Changes to a nanobody against a DUF4936 domain-containing protein

The starting design is a nanobody (VHH) of 121 residues, modelled against a helical surface of a DUF4936 domain-containing protein from Caldimonas. Every structure and effect described here comes from computation, with none measured in an experiment.

Target sequence: MGTAALPPADRHLNACAVTSATPGSSADPAGTGGARTLFIYYRVASSQAAAARPAVEALQDRLREALPGLQTQLLRRPEEKDGQQTWMEIYSHPQGVSPQAQDRIEAAARELQALCPGPRHVEVFVACAS

Starting nanobody: QVQLVESGGGSVQAGGSLRLSCAASGVRGRILNMGWFRQAPGKQREFVAAITPSRGKLYYADSVKGRFTITRDNAKNTMYLQMDSLKPEDTAVYYCNALIVRGDVILAFYWGQGTQVTVSS

Predicted starting complex, target first:
Amino acid sequence: MGTAALPPADRHLNACAVTSATPGSSADPAGTGGARTLFIYYRVASSQAAAARPAVEALQDRLREALPGLQTQLLRRPEEKDGQQTWMEIYSHPQGVSPQAQDRIEAAARELQALCPGPRHVEVFVACAS
Amino acid sequence: QVQLVESGGGSVQAGGSLRLSCAASGVRGRILNMGWFRQAPGKQREFVAAITPSRGKLYYADSVKGRFTITRDNAKNTMYLQMDSLKPEDTAVYYCNALIVRGDVILAFYWGQGTQVTVSS
């Protein structure tokens, strides 16, 4: 996996370093409508799904404890394809999932690669408008 | 150091029962999940059952549902697998496993050495 590094550290550093810092942007940018929601999806072999589910659920339980107010979901596509399921982890917070929280969430999943070895695809969304 | 020790394996005729135990010691963090896997000769290790102590949620592989029951004694950090209506295809080395928090959100899997279960027809 030559380029399979999960969200590069520069995304984290870029979020911290690219601050516009204009005085007019002092409000909580992660408030209603602008709050970051994290979507992580990946493939799970159907033969591994029974082993993976308790581990992912335990991971999400720990993350909710470690990040107060964090909300989590675990979803899958209803259809299988080629013996694979597609799973989606969703992480949200009323104040938004900060880049630092995102780093912690992604780091926590590192041990799960043994059960879900394919790439984890990470997407961040905010509401289009309030 | 974390150690997981299985016991209770042995030989039994088809239709019989066995009860496995897994005792965890040396745990510094919190156990998030404990479970059982098994490996028959020439096959990949497969999931059998798991329990999440904080939620009391139970998970079973389809091949063992209705025959196996996982329980946990939270005070003793010991997990049990009651295996009823055993079949020759249940013959395997059974491994217990635990997912443990080692700091902040860093998780680690730990495995026992395994205990042999043999079911003769």

Residues are numbered sequentially along each chain, without an antibody numbering scheme. The binder's framework residues F37 and F47, together with A50 in CDR2, cover the target's A50, A51 and P54. Also in CDR2, R55, K57 and Y59 meet the target's E57, with R55 reaching D61 as well. From CDR1, R30 pairs with the target's E65, L32 rests on its R62, and N33 hydrogen bonds to the backbone of its P54. CDR3 spans two helical stretches of the target, touching L59, R62 and L63 on one and residues from R104 to L115 on the other.

Each candidate carries one change to the binder and is compared with the incumbent, the best design up to that point.

1. What does L107->D, in CDR3, do to the starting design? Prediction: The candidate is predicted to bind far worse. The binder's leucine lies against the target's L59, whereas with aspartate the complex cannot be placed reliably. A likely reason is that a short, charged side chain gives up the hydrophobic contact and is costly to remove from water. The starting design remains the incumbent.

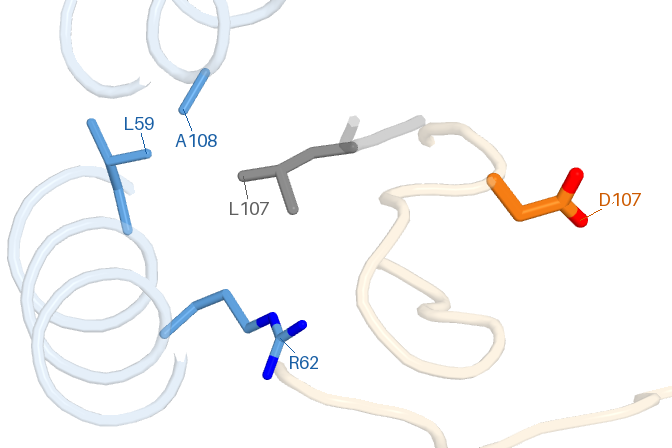
L107->D laid onto the earlier design's pose near target L59, R62 and A108, with the old side chain in gray, the new one in orange and target residues in blue. Only one of the repeated predictions is pictured each time, with dashes for its possible hydrogen bonds; the discussion ignores those that don't recur across predictions.

2. How does the binder respond to D104->N, also in CDR3? Prediction: Computed binding goes down sharply. D104 makes a salt bridge with the target's R104 and a backbone hydrogen bond to its R62, and the asparagine version has no trustworthy pose. Since asparagine keeps nearly the same shape, the missing negative charge is the probable cause. Aspartate stays.

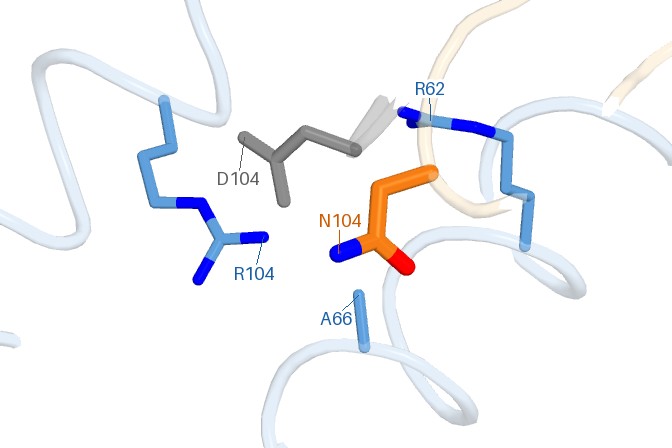
D104->N beside the target's R62, A66 and R104.

3. What follows from L99->H, near the beginning of CDR3? Prediction: The change is predicted to be severely damaging. L99 only grazes the target's A55 and A58, yet histidine leaves the binding arrangement uncertain. Such light contacts do not account for so large an effect, although a polar ring may fit poorly here or disturb the base of the loop. The incumbent is unchanged.

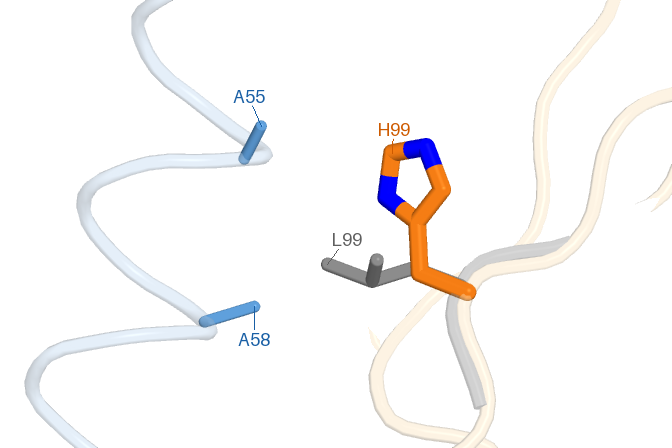
L99->H superimposed on the earlier design's pose, with target A55 and A58.

4. What happens with A108->K in the binder's CDR3? Prediction: The modelled interaction gets stronger. Alanine scarcely reaches the target's E111, while lysine lies along it, and the neighbouring binder residue F109 gains a backbone hydrogen bond to that glutamate. A long, positive side chain plausibly suits this acidic spot, though no salt bridge appears. This candidate becomes the incumbent, and K108 is carried forward.

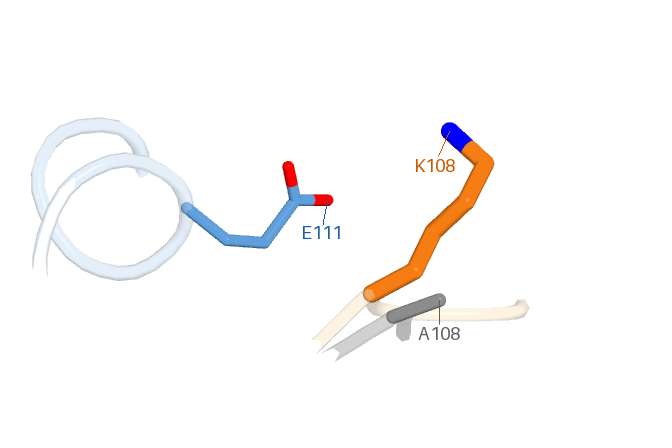
A108->K next to the target's E111.

5. How does L107->W fare in CDR3? Prediction: It is predicted to bind much worse. Leucine's contact with the target's L59 gives way to a complex with no dependable pose. Tryptophan is hydrophobic too, so that property alone seems insufficient, and its broad, rigid rings may not fit the space between the helices. Leucine is retained.

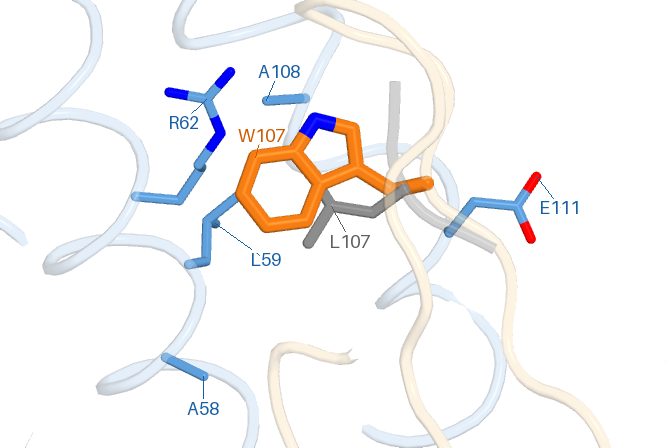
L107->W among the target's A58, L59, R62, A108 and E111.

6. What is the effect of L99->R in CDR3? Prediction: Computed binding falls steeply. In the incumbent, L99 brushes the target's A55, A58 and L112, and with arginine the model cannot settle on a placement. Those neighbours are all nonpolar and offer nothing to balance a charge. Taken with the histidine result, this suggests that the position prefers a compact, nonpolar residue, and L99 is kept.

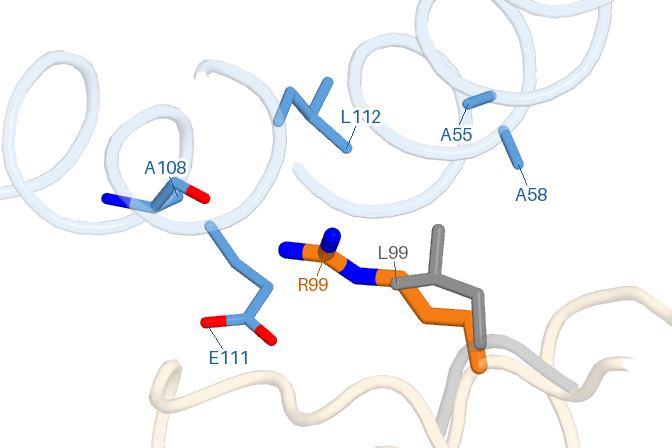
L99->R laid over the earlier design's pose, alongside target A55, A58, A108, E111 and L112.

7. Where does R30->N, in CDR1, leave the design? Prediction: The candidate is predicted to bind worse. R30 forms a salt bridge with the target's E65 while sitting near the like charge of its R62. The shorter, neutral asparagine keeps no consistent contact with the target. The ion pair is apparently worth more than relief from the repulsion, and arginine stays.

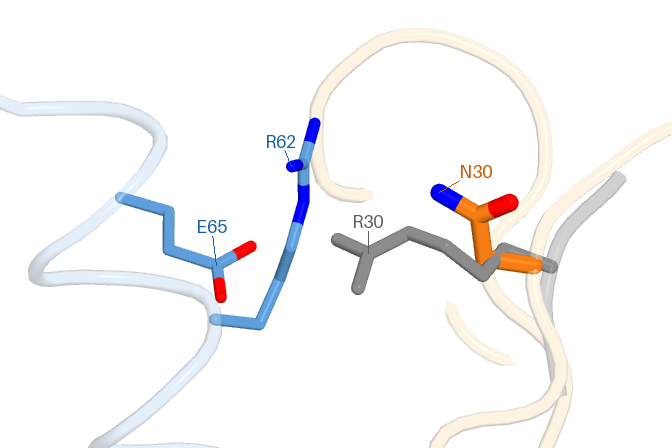
R30->N with the target's R62 and E65.

8. What comes of I106->L in CDR3? Prediction: The change is predicted to be advantageous. Neither isoleucine nor leucine touches the target steadily in this comparison, so the contacts do not explain the gain. Moving the branch point away from the backbone might help the loop adopt its bound shape, but that is conjecture. The new incumbent carries L106 along with K108.

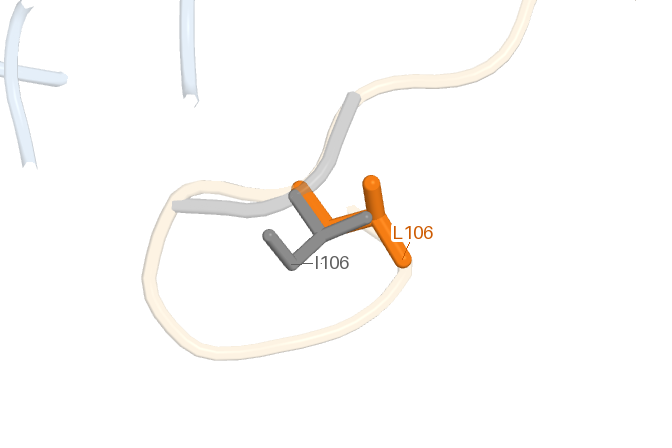
I106->L, with no target residue close enough to be drawn.

9. What does L107->A do in CDR3? Prediction: The modelled interaction gets weaker. Where leucine sits firmly against the target's L59, alanine only skims L59 and E111. The surrounding loop adjusts: the binder's L106, K108 and F109 pick up contacts with the target's A107, E111 and A55, respectively, while F109 loses the target's L112. Alanine probably leaves space unfilled, and these adjustments do not make up for it. The incumbent stands.

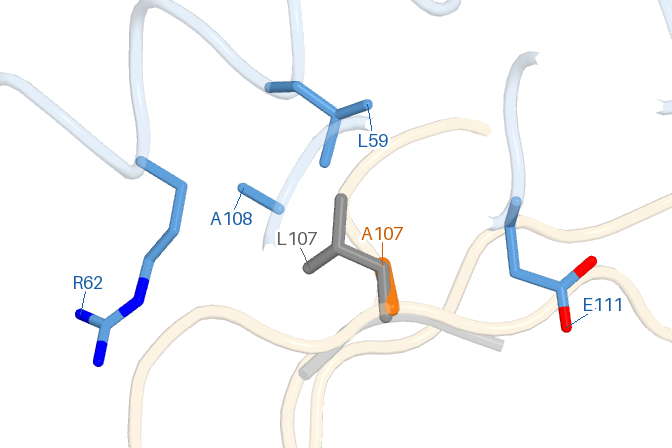
L107->A near the target's L59, R62, A108 and E111.

10. How does V105->E, in CDR3, compare with the incumbent? Prediction: Computed binding goes down by a large margin. Valine nestles against the target's L63, R104 and A108, whereas glutamate forms salt bridges with its R62 and R104. Meanwhile, the binder's D104 loses its own bridge to R104, and L107 shifts from the target's L59 to its A108, with K108 gaining contact with E111. The new ion pairs seem to come at the expense of an existing one and of hydrophobic packing. Valine is kept.

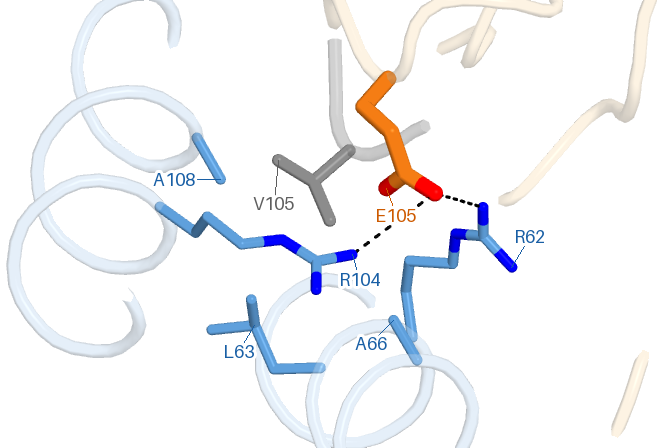
V105->E amid the target's R62, L63, A66, R104 and A108.

11. What is the result of D104->T in CDR3? Prediction: The change is predicted to be highly damaging. In the present incumbent, D104 forms salt bridges with both R62 and R104 of the target and keeps its backbone hydrogen bond to R62. Threonine yields no reliable complex. Like asparagine, it is polar but uncharged, which supports the inference that these arginines call for a negative partner. D104 remains.

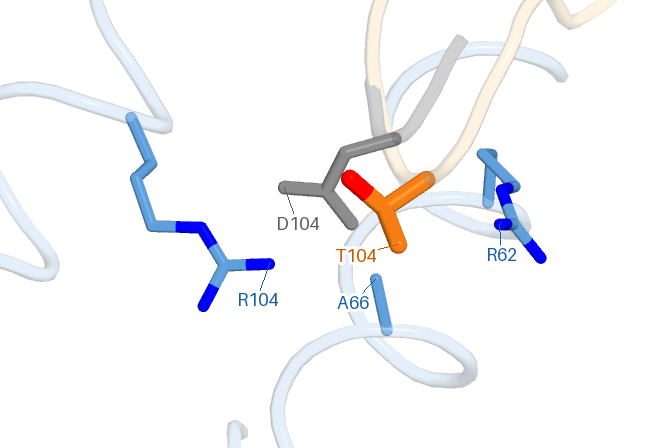
D104->T close to the target's R62, A66 and R104.

12. What happens when CDR2 receives Y59->L? Prediction: The modelled interaction becomes far weaker. The binder's tyrosine rests on the target's P54 and E57 and hydrogen bonds to E57, while leucine keeps only the P54 contact. Elsewhere, the binder's L106 and F109 gain contacts with the target's A107 and A55. Tyrosine probably suits this spot because it offers both a flat ring for the proline and a hydroxyl for the glutamate. The change is not carried forward.

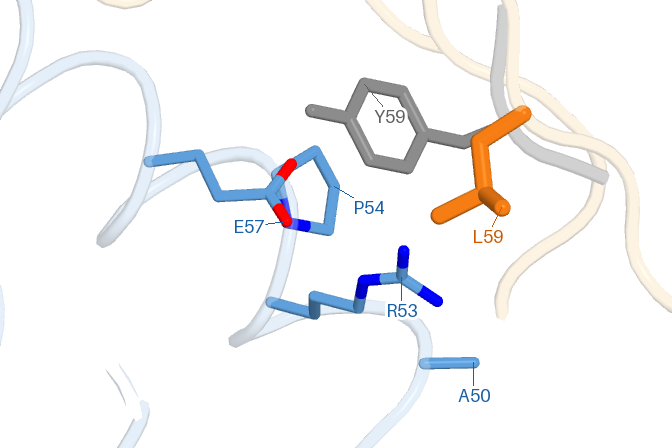
Y59->L facing the target's A50, R53, P54 and E57.

13. How does the design take F109->S in CDR3? Prediction: It is predicted to bind worse. Phenylalanine covers the target's E111, L112 and L115. Serine preserves the contact with E111 and the backbone hydrogen bond to it, but reaches neither leucine, and the binder's V105 also loses the target's L63. The ring's value therefore seems to lie in covering the hydrophobic patch. F109 is retained.

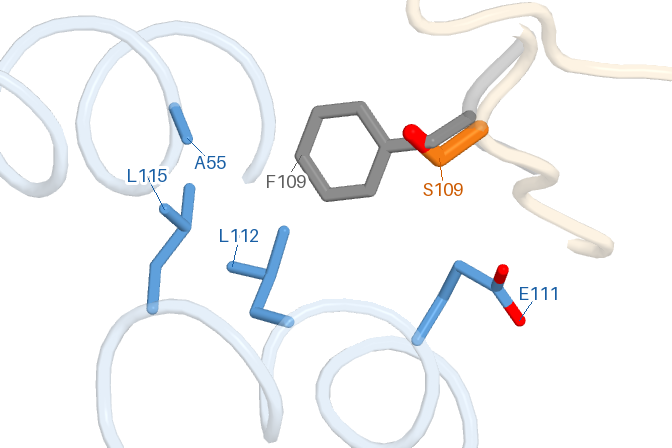
F109->S opposite the target's A55, E111, L112 and L115.

14. What does L107->Y bring to CDR3? Prediction: Computed binding goes down. Tyrosine keeps leucine's contact with the target's L59 and adds its R62 and A108, while the binder's T52 comes to touch the target's A58. However, the binder's V105 loses its hold on the target's L63, R104 and A108. The larger ring appears to win its contacts by displacing a neighbour, so it is a poor trade. The incumbent keeps leucine.

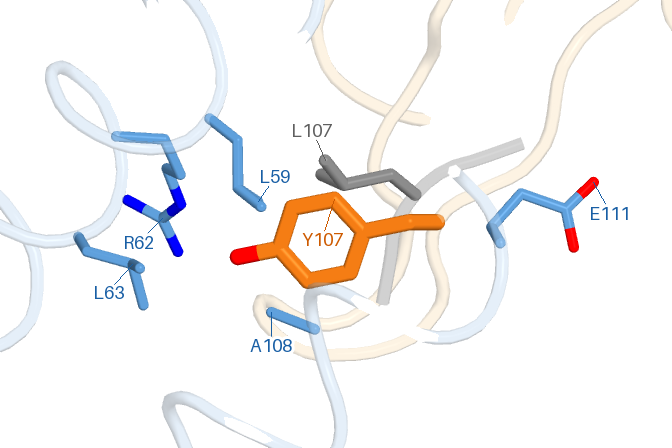
L107->Y surrounded by the target's L59, R62, L63, A108 and E111.

15. What is the outcome of L107->K in CDR3? Prediction: The candidate is predicted to bind far worse. Leucine fits against the target's L59, but lysine leaves the pose unresolved. With both charges, a smaller residue and larger aromatic ones all faring worse, the site seems to favor a nonpolar side chain of about leucine's size and shape. L107 stays in place.

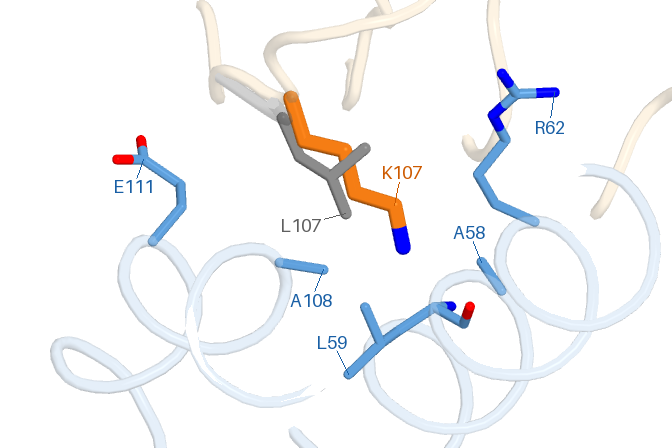
L107->K overlaid on the earlier design's pose, with target A58, L59, R62, A108 and E111.

16. How does K108->M play out in CDR3? Prediction: The modelled interaction gets much weaker. In this comparison, lysine and methionine both touch the target's E111 only lightly, and the differences lie elsewhere. The binder's F109 loses its backbone hydrogen bond to E111 and V105 loses the target's L63 and R104, although G103 gains a backbone hydrogen bond to the target's R62. The F109 bond is absent with both alanine and methionine at position 108, so lysine's charge may help seat the loop in a way that length alone does not. Lysine is kept.

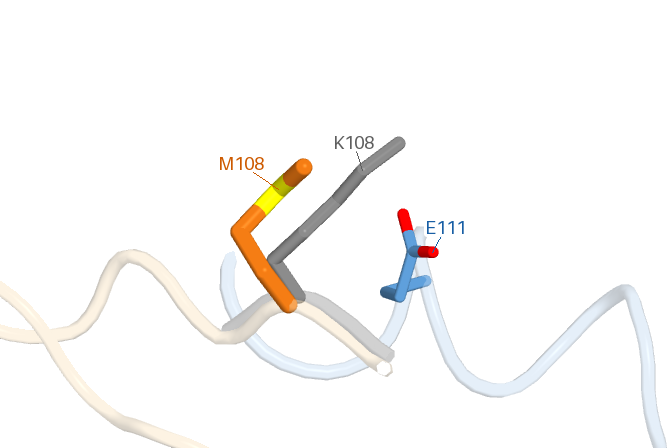
K108->M beside the target's E111.

17. What does N33->A do in CDR1? Prediction: Computed binding goes up. In the incumbent, N33 no longer shows its initial hydrogen bond and merely brushes the target's P54 and A58. Alanine keeps just a light touch on A58, and the binder's V105 loses the target's L63, so the contacts offer no clear explanation. Removing an unpaired polar group from a nonpolar neighbourhood may be what helps. This candidate takes over as the incumbent.

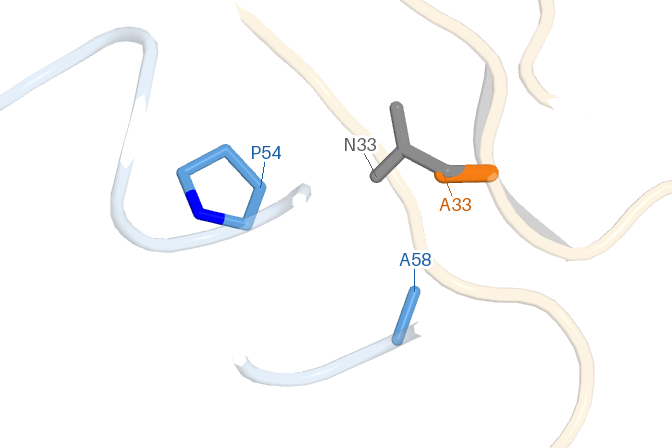
N33->A near the target's P54 and A58.

The best design overall combines A108->K, I106->L and N33->A. It is predicted to bind far better than the starting design, and its interface is modelled with confidence.

Final nanobody: QVQLVESGGGSVQAGGSLRLSCAASGVRGRILAMGWFRQAPGKQREFVAAITPSRGKLYYADSVKGRFTITRDNAKNTMYLQMDSLKPEDTAVYYCNALIVRGDVLLKFYWGQGTQVTVSS

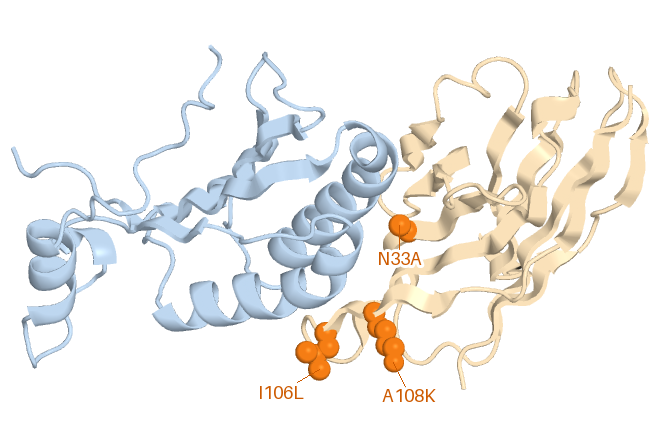
The whole final complex, with the target in pale blue, the binder in pale orange and the side chains that differ from the start as orange spheres.

For this target, the predictions favor a CDR3 that combines well-fitted hydrophobic residues with specific charges. The binder's position 104 is best served by an acid facing the target's R62 and R104, position 105 by a small nonpolar residue, and position 107 by leucine against the target's L59. Lysine is favored at 108 beside the target's E111, and a large hydrophobic ring at 109 over its L112 and L115. Leucine is preferred at 99 and 106, for reasons the contacts leave open.

Outside CDR3, the predictions favor tyrosine at 59 for the target's P54 and E57, arginine at 30 for its E65, and alanine over asparagine at 33. The framework contacts and the salt bridges from the binder's R55 and K57 persist, but no candidate tests their contribution. The changes to avoid are charged residues at binder positions 99, 105 and 107, histidine at 99, larger or smaller side chains at 107, loss of charge at 30, 104 or 108, and loss of the ring at 59 or 109. A new contact is predicted to be a poor bargain when it unseats the residues next to it.